# Antibody Fv swaps against a PRORP domain-containing protein

The target is the pentacotripeptide-repeat region of a PRORP domain-containing protein.

Target sequence: MPRSCFWNAIIVGYVQEEEEVVAFSLFQRMNLDGVVPDEVSLASILSACGNIKVLDVGQQLHCLSVKLGLEPNLFAGSSLIDMYSKCGDIEDAQKIYSRMPERSVVSFNALIAGYAPKNIKEAISLIHEMLILGLKPSEITFVSIIDVCKGSAKVILACRSIVL

Starting Fv, numbered sequentially along each chain: VH: QVQLVQSGAEVRKPGASVKVSCKASGDSFSVLRISWVRQAPGQGLEWMGGIIPLFNNANYAQAFQGRVTITANESTSTAYMELSSLRSEDTAIYYCARTQIGIPFFPYWGAGTLVTVSS VL: DIQMTQSPSTLSASIGDRVTITCRASEGIRNFLAWYQQKPGKAPKLLIYKASTLQSGAPSRFSGSGSGTDFTLTISSLQPDDFATYYCQQKNRLTYTFGGGTKLEIK

Computed backbone of the complex, before any changes:
């Protein structure tokens, strides 16, 4: 919506400045003014949820995303995966990932980061799936893995083979 | 530092309603969920429902659907629980409890509000 | 609503004992389970969340384990301060359910 462009710009700005609570308040004002959230609004506010790990807010925004038909949207859906991963609910992140009609480097990176500290083998498996689909891993893709690997020879070797 | 300060004890007759308040101190009131938990004498804990003040939209346990209303006022940092159609078995201590950043369970609790329902 | 079955309902133990309390969910709850301690006349106190994460300020003798449907709270060496009632609690989306409680008494 054209009306949402103004709100989105302000909300994105506050999220980028790490003023998440202000961003939440602005999102609420947008809704009370009758401006319907779009995929940009949801992506920004879901990013804020993940950054400060407020799972309950993220879960209510997930319900809103479904009501708006935006769960399968590449921006909103990837942001849901990222929010759940950061909040420690990797199972819900996986469910959304499995339901998305299209996957991106961003959605893979979010899921890989969520799995890496708890199940490094699954994180590495996701990198292989990413390559099979023809998606190029980014520096962010490998940072999550490398930080967890910390001197494990077998895991370091697996990470290096992916890079090469 | 978070403190949850609850309203005082209440006595009601069967069929009446009661409204208990919970004032939260500390930051982030709008995004941290406040829940209501009751405990009848000699009984266990029972989650009644909760609210995220930002959305002012509550979720309820099935057993309380239709009888409990949970609201929040951001300007006073206060949550409310109203229980209607009171019965003698509603005699209990009613706690408010709150989540924290990164903790989707209840690290913070009020001291409780005794509600007595008697004829 | 997911039902939580907690056992035993009452447990007698001596100082120094290793104590185990169990909680079973009616369906899978992943690791979204917490343990609380409650003393008479006091509000519950969070001990463990996400099945195994020890809450800040909780004694290290408390530990939690399990996933899916079966969960355990363990006190490695019982202290006088640990005689209380213990509750498990599950989270499923925006709803919660408590277990029935376990009263831990001096033998």
């Amino acid at each position: 919506m054209p009306r949402s462009c103004f709100w989105n710009a302000i909300i994105v700005g506050y999220v980028q400045e790490e003023e998440e609570v202000v961003a939440f308040s602005l999102f609420q004002r947008m809704n009370l003014d009758g401006v319907v959230p779009d995929e940009v609004s949801l992506a920004s506010i879901l990013s804020a949820c993940g950054n400060i790990k407020v799972l309950d807010v993220g879960q209510q925004l997930h319900c809103l995303s479904v009501k708006l038909g935006l769960e399968p949207n590449l921006f909103a859906g990837s942001s849901l995966i990222d929010m759940y991963s950061k909040c420690g609910d990797i199972e819900d992140a996986q469910k959304i990932y499995s339901r998305m009609p299209e996957r991106s480097v961003v959605s893979f990176n979010a899921l890989i980061a969520g799995y890496a500290p708890k199940n490094i083998k699954e994180a590495i498996s996701l990198i292989h799936e990413m390559l099979i689909l023809g998606l190029k891993p980014s520096e962010i893709t490998f940072v999550s893995i490398i930080d967890v690997c910390k001197g494990s020879a077998k895991v370091i070797l697996a990470c290096r083979s992916i890079v090469l | 530092q978070v403190q949850l300060v609850q309203s005082g004890a209440e006595v009601r007759k069967p069929g009446a309603s009661v409204k208990v308040s919970c004032k939260a101190s500390g930051d982030s009131f709008s995004v941290l969920r406040i829940s209501w938990v009751r405990q009848a004498p000699g009984q266990g804990l029972e989650w009644m429902g909760g609210i995220i003040p930002l959305f002012n939209n509550a979720n309820y346990a099935q057993a309380f659907q239709g009888r409990v209303t949970i609201t929040a006022n951001e300007s006073t940092s206060t949550a409310y629980m109203e229980l209607s159609s009171l019965r003698s078995e509603d005699t209990a201590i009613y706690y408010c409890a709150r989540t924290q950043i990164g903790i989707p369970f209840f690290p913070y609790w009020g001291a409780g509000t005794l509600v007595t329902v008697s004829s | 609503d997911i039902q939580m079955t907690q056992s035993p309902s009452t447990l007698s133990a001596s100082i120094g004992d290793r104590v185990t309390i169990t909680c079973r969910a009616s369906e899978g709850i992943r690791n979204f389970l917490a343990w609380y301690q409650q003393k008479p006349g006091k509000a519950p106190k969070l001990l463990i969340y996400k099945a195994s994460t020890l809450q800040s300020g909780a004694p290290s003798r408390f530990s939690g384990s399990g996933s899916g449907t079966d969960f355990t709270l363990t006190i490695s060496s019982l202290q006088p301060d640990d005689f209380a009632t213990y509750y498990c609690q599950q989270k499923n989306r925006l709803t919660y359910t408590f277990g029935g409680g376990t009263k831990l008494e001096i033998k």

All structures and changes in binding described here are predicted, not measured.

## Heavy-chain V31D and P53S, light-chain L94N

This mutant comes out far behind the starting design, the initial baseline, in the prediction. In the baseline, heavy-chain Val31 rests on target Phe24, light-chain Leu94 lies against target Asp56, Gln59 and Gln60, and heavy-chain Pro53 has no steady contact. Making both contacting residues polar may weaken packing, but the mutant has no reliable pose to confirm this.

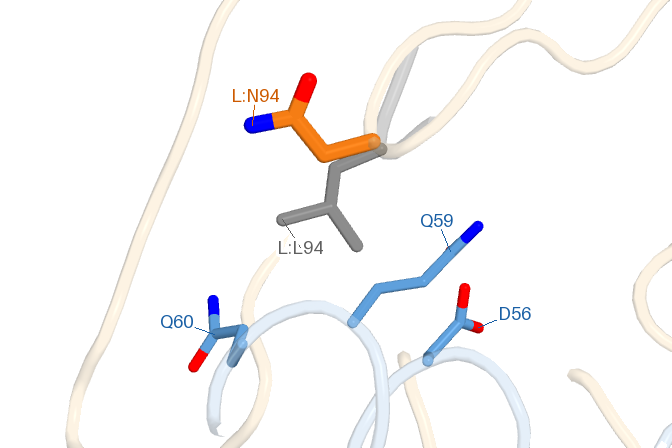
Light-chain L94N, overlaid on the baseline pose, with the old side chain gray, the new one orange and target Asp56, Gln59 and Gln60 blue. In every panel, a dashed line is a polar contact in that particular model; the text goes by what most predictions agree on, which may be fewer bonds.

## Heavy-chain F55Y, light-chain N31S and F32L

Predicted affinity is lower. The Fv docks differently: heavy-chain residue 55 leaves target Val57, Gln60 and Leu61 for Val21, Val22 and Ser25. Light-chain Leu32 loses the hold Phe32 had on target Leu55 and Asp89, and Ser31 loses a faint contact with target Lys118. The original phenylalanines may suit these partly nonpolar patches better.

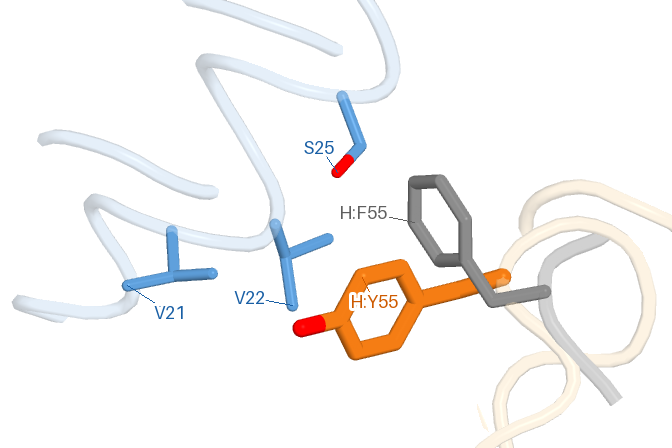
Heavy-chain F55Y near target Val21, Val22 and Ser25, with the baseline overlaid on the new pose.

## Heavy-chain G102N, light-chain R30I and R93E

The mutant falls far behind in the prediction, and no dependable pose emerges. In the baseline, heavy-chain Gly102 hydrogen-bonds backbone to backbone with target Lys53. Light-chain Arg30 forms salt bridges with target Asp89 and Asp92, while Arg93 pairs with Asp92 and hydrogen-bonds to target Tyr84. Removing both positive charges and adding a negative one plausibly suits this acidic patch poorly.

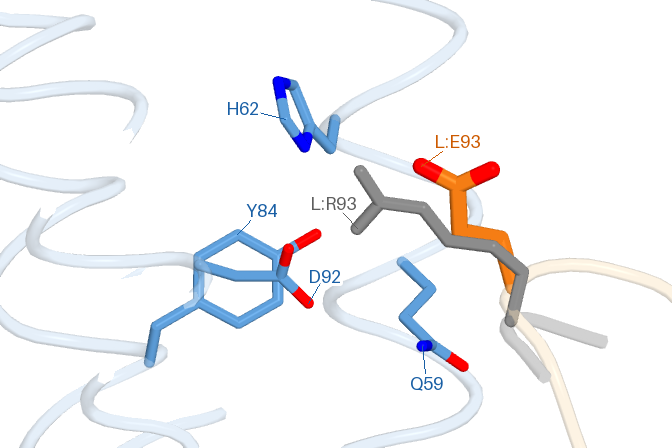
Light-chain R93E with target Gln59, His62, Tyr84 and Asp92.

## Heavy-chain S30K, light-chain T95S

Predicted affinity is higher, and this mutant becomes the baseline. Where heavy-chain Ser30 had no stable contact, the longer lysine reaches target Ser25 and hydrogen-bonds to Gln28. Light-chain residue 95 stays off the target, so the lysine is the likelier contributor, though it is not tested alone. The gain comes despite a lost salt bridge between heavy-chain Arg33 and target Asp56.

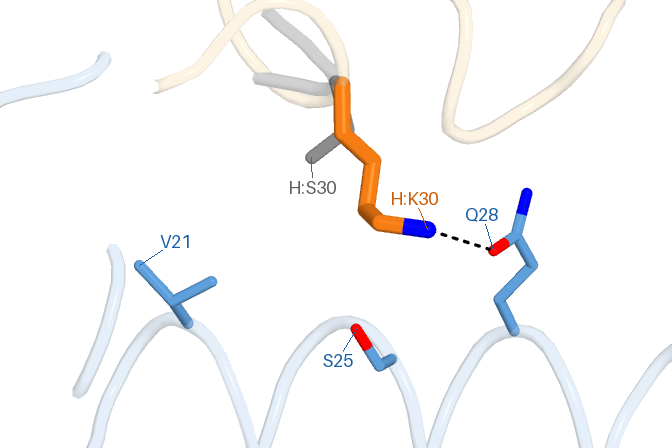
Heavy-chain S30K with target Val21, Ser25 and Gln28.

## Heavy-chain K30S, V31D and N57K

These swaps give a much lower predicted affinity. The pose changes, and heavy-chain Ser30 gives up the lysine's contacts. Heavy-chain Asp31 leaves target Phe24, instead hydrogen-bonding to Ser25 and pairing with Arg29, while heavy-chain residue 57 trades a glancing contact with target Gln60 for one with Val54. The new polar bonds apparently do not compensate for the lost arrangement.

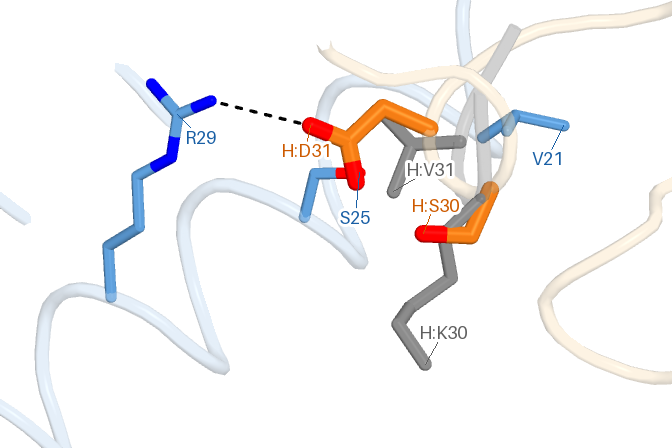
Heavy-chain V31D and K30S near target Val21, Ser25 and Arg29, with the baseline overlaid on the new pose.

## Light-chain R93F

This single swap comes out ahead in the prediction and joins the baseline. The arginine's salt bridge to target Asp92 gives way to a phenyl ring lying against target Gln59 and Cys63, and heavy-chain Arg33 regains its bridge to target Asp56. Covering this helical surface seems worth more than the probably exposed charge pair.

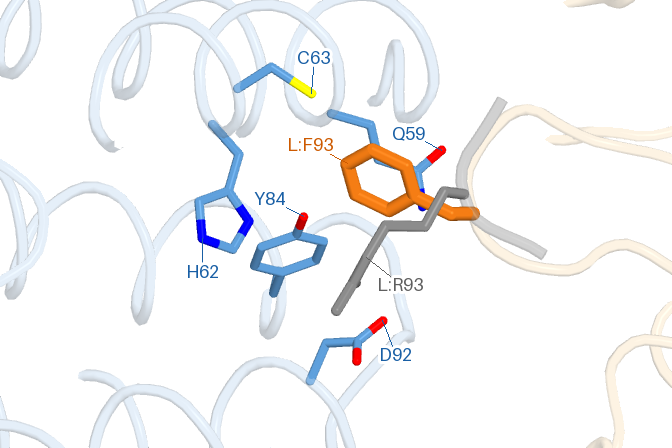
Light-chain R93F with target Gln59, His62, Cys63, Tyr84 and Asp92.

## Light-chain L94W

With tryptophan here, predicted affinity is lower. The side chain keeps target Gln60 and reaches Cys63, but loses Asp56 and Gln59. New contacts elsewhere, from heavy-chain Val31 to target Val54 and Val57 and from light-chain Phe93 to target His62, do not make up the difference. The indole may be too bulky for leucine's niche.

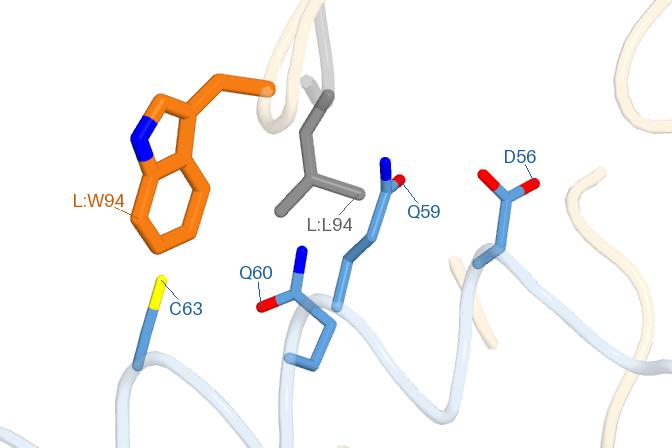
Light-chain L94W with target Asp56, Gln59, Gln60 and Cys63.

## Heavy-chain L32M and R33N

The prediction puts this mutant far behind, with a shifted pose. Heavy-chain Asn33, shorter than arginine and uncharged, only grazes target Asp56, and heavy-chain Met32 loses leucine's marginal contact with target Val54. The lost packing and salt bridge at Asp56 are the likelier cause.

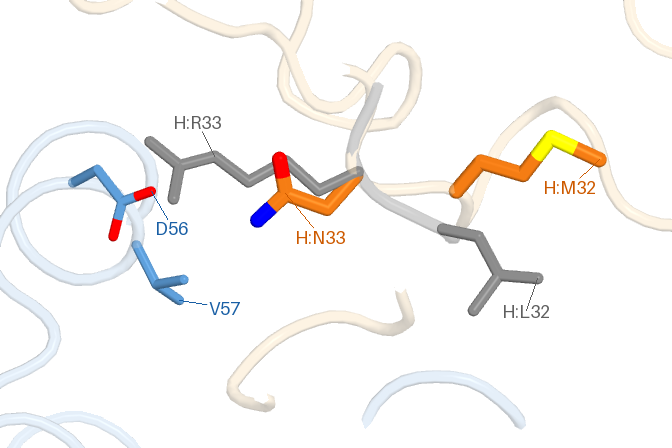
Heavy-chain R33N and L32M near target Asp56 and Val57, with the baseline overlaid on the new pose.

## Light-chain L94D

Aspartate comes out behind in the prediction. Leucine's packing against target Asp56, Gln59 and Gln60 shrinks to a brush with Gln60. Heavy-chain Ile52 also loses Gln60, although heavy-chain Val31 gains target Val57. A short acid probably underfills the site and may be repelled by Asp56. Together with the tryptophan result, this suggests a preference for a medium-sized nonpolar residue.

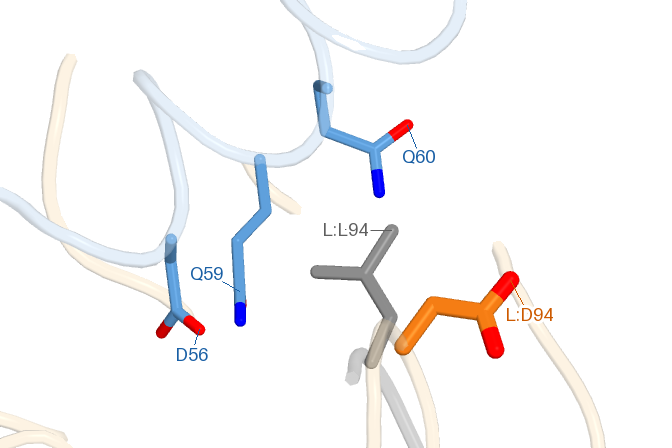
Light-chain L94D with target Asp56, Gln59 and Gln60.

## Heavy-chain R33K, L54H and G102Q

Predicted affinity is far lower, and the Fv cannot be placed with confidence. The swaps touch three heavy-chain contacts: Arg33 with target Asp56, Gly102 with target Lys53, and Leu54, which lies against target Phe24 and Gln28 and hydrogen-bonds to the latter through its backbone. Lysine keeps the charge and histidine is more polar than leucine, but their effects cannot be separated.

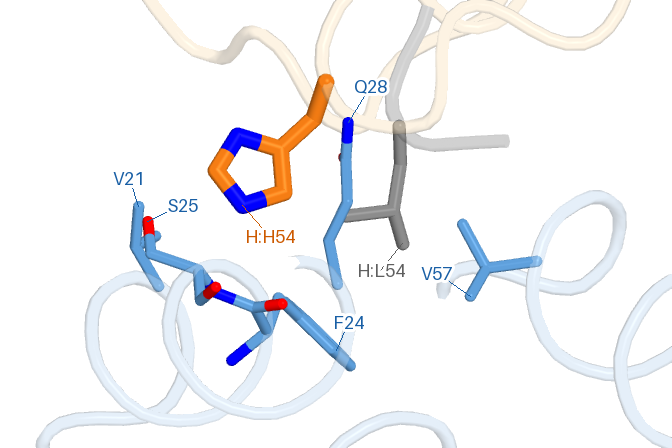
Heavy-chain L54H with target Val21, Phe24, Ser25, Gln28 and Val57.

## Heavy-chain V31L

Predicted affinity is about the same, so the baseline keeps valine. Leucine rests on target Phe24 just as valine does, and heavy-chain Lys30 adds a hydrogen bond to target Ser25 without evident benefit. Either aliphatic side chain seems adequate against the ring.

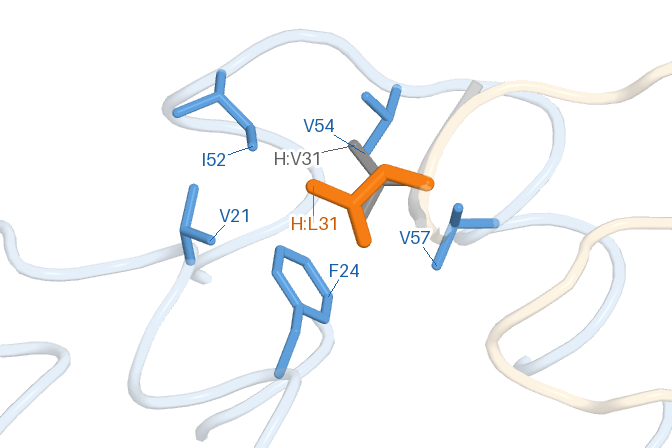
Heavy-chain V31L with target Val21, Phe24, Ile52, Val54 and Val57.

## Heavy-chain R33L, light-chain R30A

This pair comes out far behind in the prediction and yields no trustworthy pose. Neither replacement can form the baseline's salt bridges, from heavy-chain Arg33 to target Asp56 and from light-chain Arg30 to target Asp89 and Asp92. The pair alone cannot show which loss matters more.

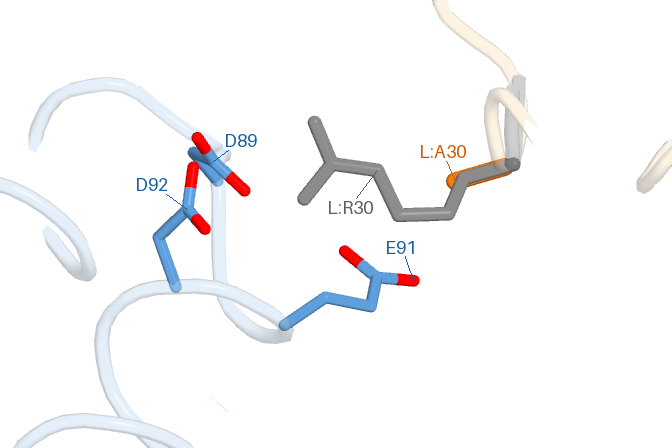
Light-chain R30A, overlaid on the baseline pose, with target Asp89, Glu91 and Asp92.

## Heavy-chain L54Y, light-chain F93R

Here predicted affinity is much lower. The Fv relocates, with heavy-chain residue 54 moving from target Phe24 and Gln28 to Trp7, Leu26 and Arg29. Light-chain residue 93 leaves target Gln59 and Cys63 to bond with the Glu18 backbone and pair with Glu20. One swap undoes an earlier gain, and the tyrosine may be too large for the original site.

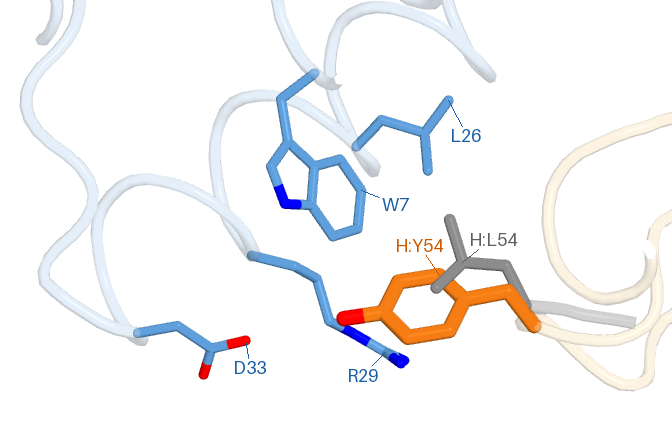
Heavy-chain L54Y near target Trp7, Leu26, Arg29 and Asp33, with the baseline overlaid on the new pose.

## Heavy-chain L32R and P104R

The double arginine mutant lands far behind in the prediction, without a well-defined pose. In the baseline, heavy-chain Pro104 sits against target Leu55, and heavy-chain Leu32 skims target Val54. Long, charged side chains probably fit these nonpolar neighbors poorly, and losing proline may loosen CDR-H3.

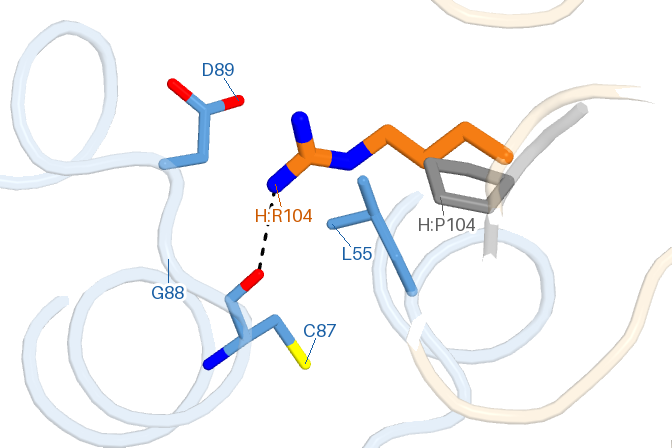
Heavy-chain P104R with target Leu55, Cys87, Gly88 and Asp89.

## Heavy-chain I101F, light-chain R30N and N31A

Predicted affinity is higher, and all three swaps are kept. Heavy-chain Phe101 retains isoleucine's contact with target Ile52 and adds Val54. Light-chain Asn30 still lies against target Glu91 but lacks the salt bridges to Asp89 and Asp92, and light-chain Ala31 no longer grazes target Lys118. Wider hydrophobic coverage may explain the gain, though no swap is isolated. The light-chain Arg30 bridges are evidently dispensable here, which points toward the accompanying swaps in the earlier mutants lacking them.

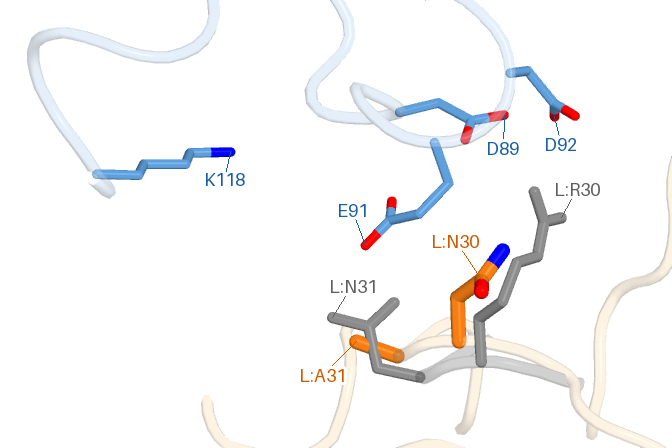
Light-chain R30N and N31A with target Asp89, Glu91, Asp92 and Lys118.

## The resulting design

The best design carries heavy-chain S30K and I101F with light-chain R30N, N31A, R93F and T95S. Its predicted affinity is far higher than that of the starting design, and its interface is modelled with confidence.

Final sequence: VH: QVQLVQSGAEVRKPGASVKVSCKASGDSFKVLRISWVRQAPGQGLEWMGGIIPLFNNANYAQAFQGRVTITANESTSTAYMELSSLRSEDTAIYYCARTQFGIPFFPYWGAGTLVTVSS VL: DIQMTQSPSTLSASIGDRVTITCRASEGINAFLAWYQQKPGKAPKLLIYKASTLQSGAPSRFSGSGSGTDFTLTISSLQPDDFATYYCQQKNFLSYTFGGGTKLEIK

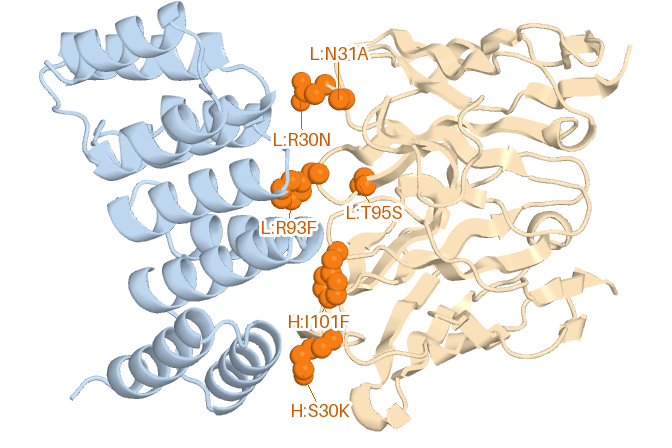
The final complex, with the target pale blue, the Fv pale orange and side chains that differ from the start as orange spheres.

## What the predictions favor

The predictions favor nonpolar coverage of the target stretch from Ile52 to Cys63. Phenylalanines serve at heavy-chain 55 and 101 and light-chain 32 and 93, alongside heavy-chain Ile52 and Pro104 and a leucine at light-chain 94. Target Phe24 takes aliphatic partners: heavy-chain Leu54, and valine or leucine at heavy-chain 31.

Polar contacts complete the modelled interface. Target Asp56 pairs with heavy-chain Arg33 and light-chain Lys91, target Gln28 hydrogen-bonds with heavy-chain Lys30 and framework Glu74, and heavy-chain Gly102 meets the backbone of target Lys53. Salt bridges to target Asp89 and Asp92 appear optional.

The clearest swaps to avoid are to a bulky or acidic residue at light-chain 94. Aspartate at heavy-chain 31 and any replacement of heavy-chain Leu32, Arg33, Leu54 or Gly102 also consistently accompany much lower predicted affinity, although these are seen only in combination with other swaps.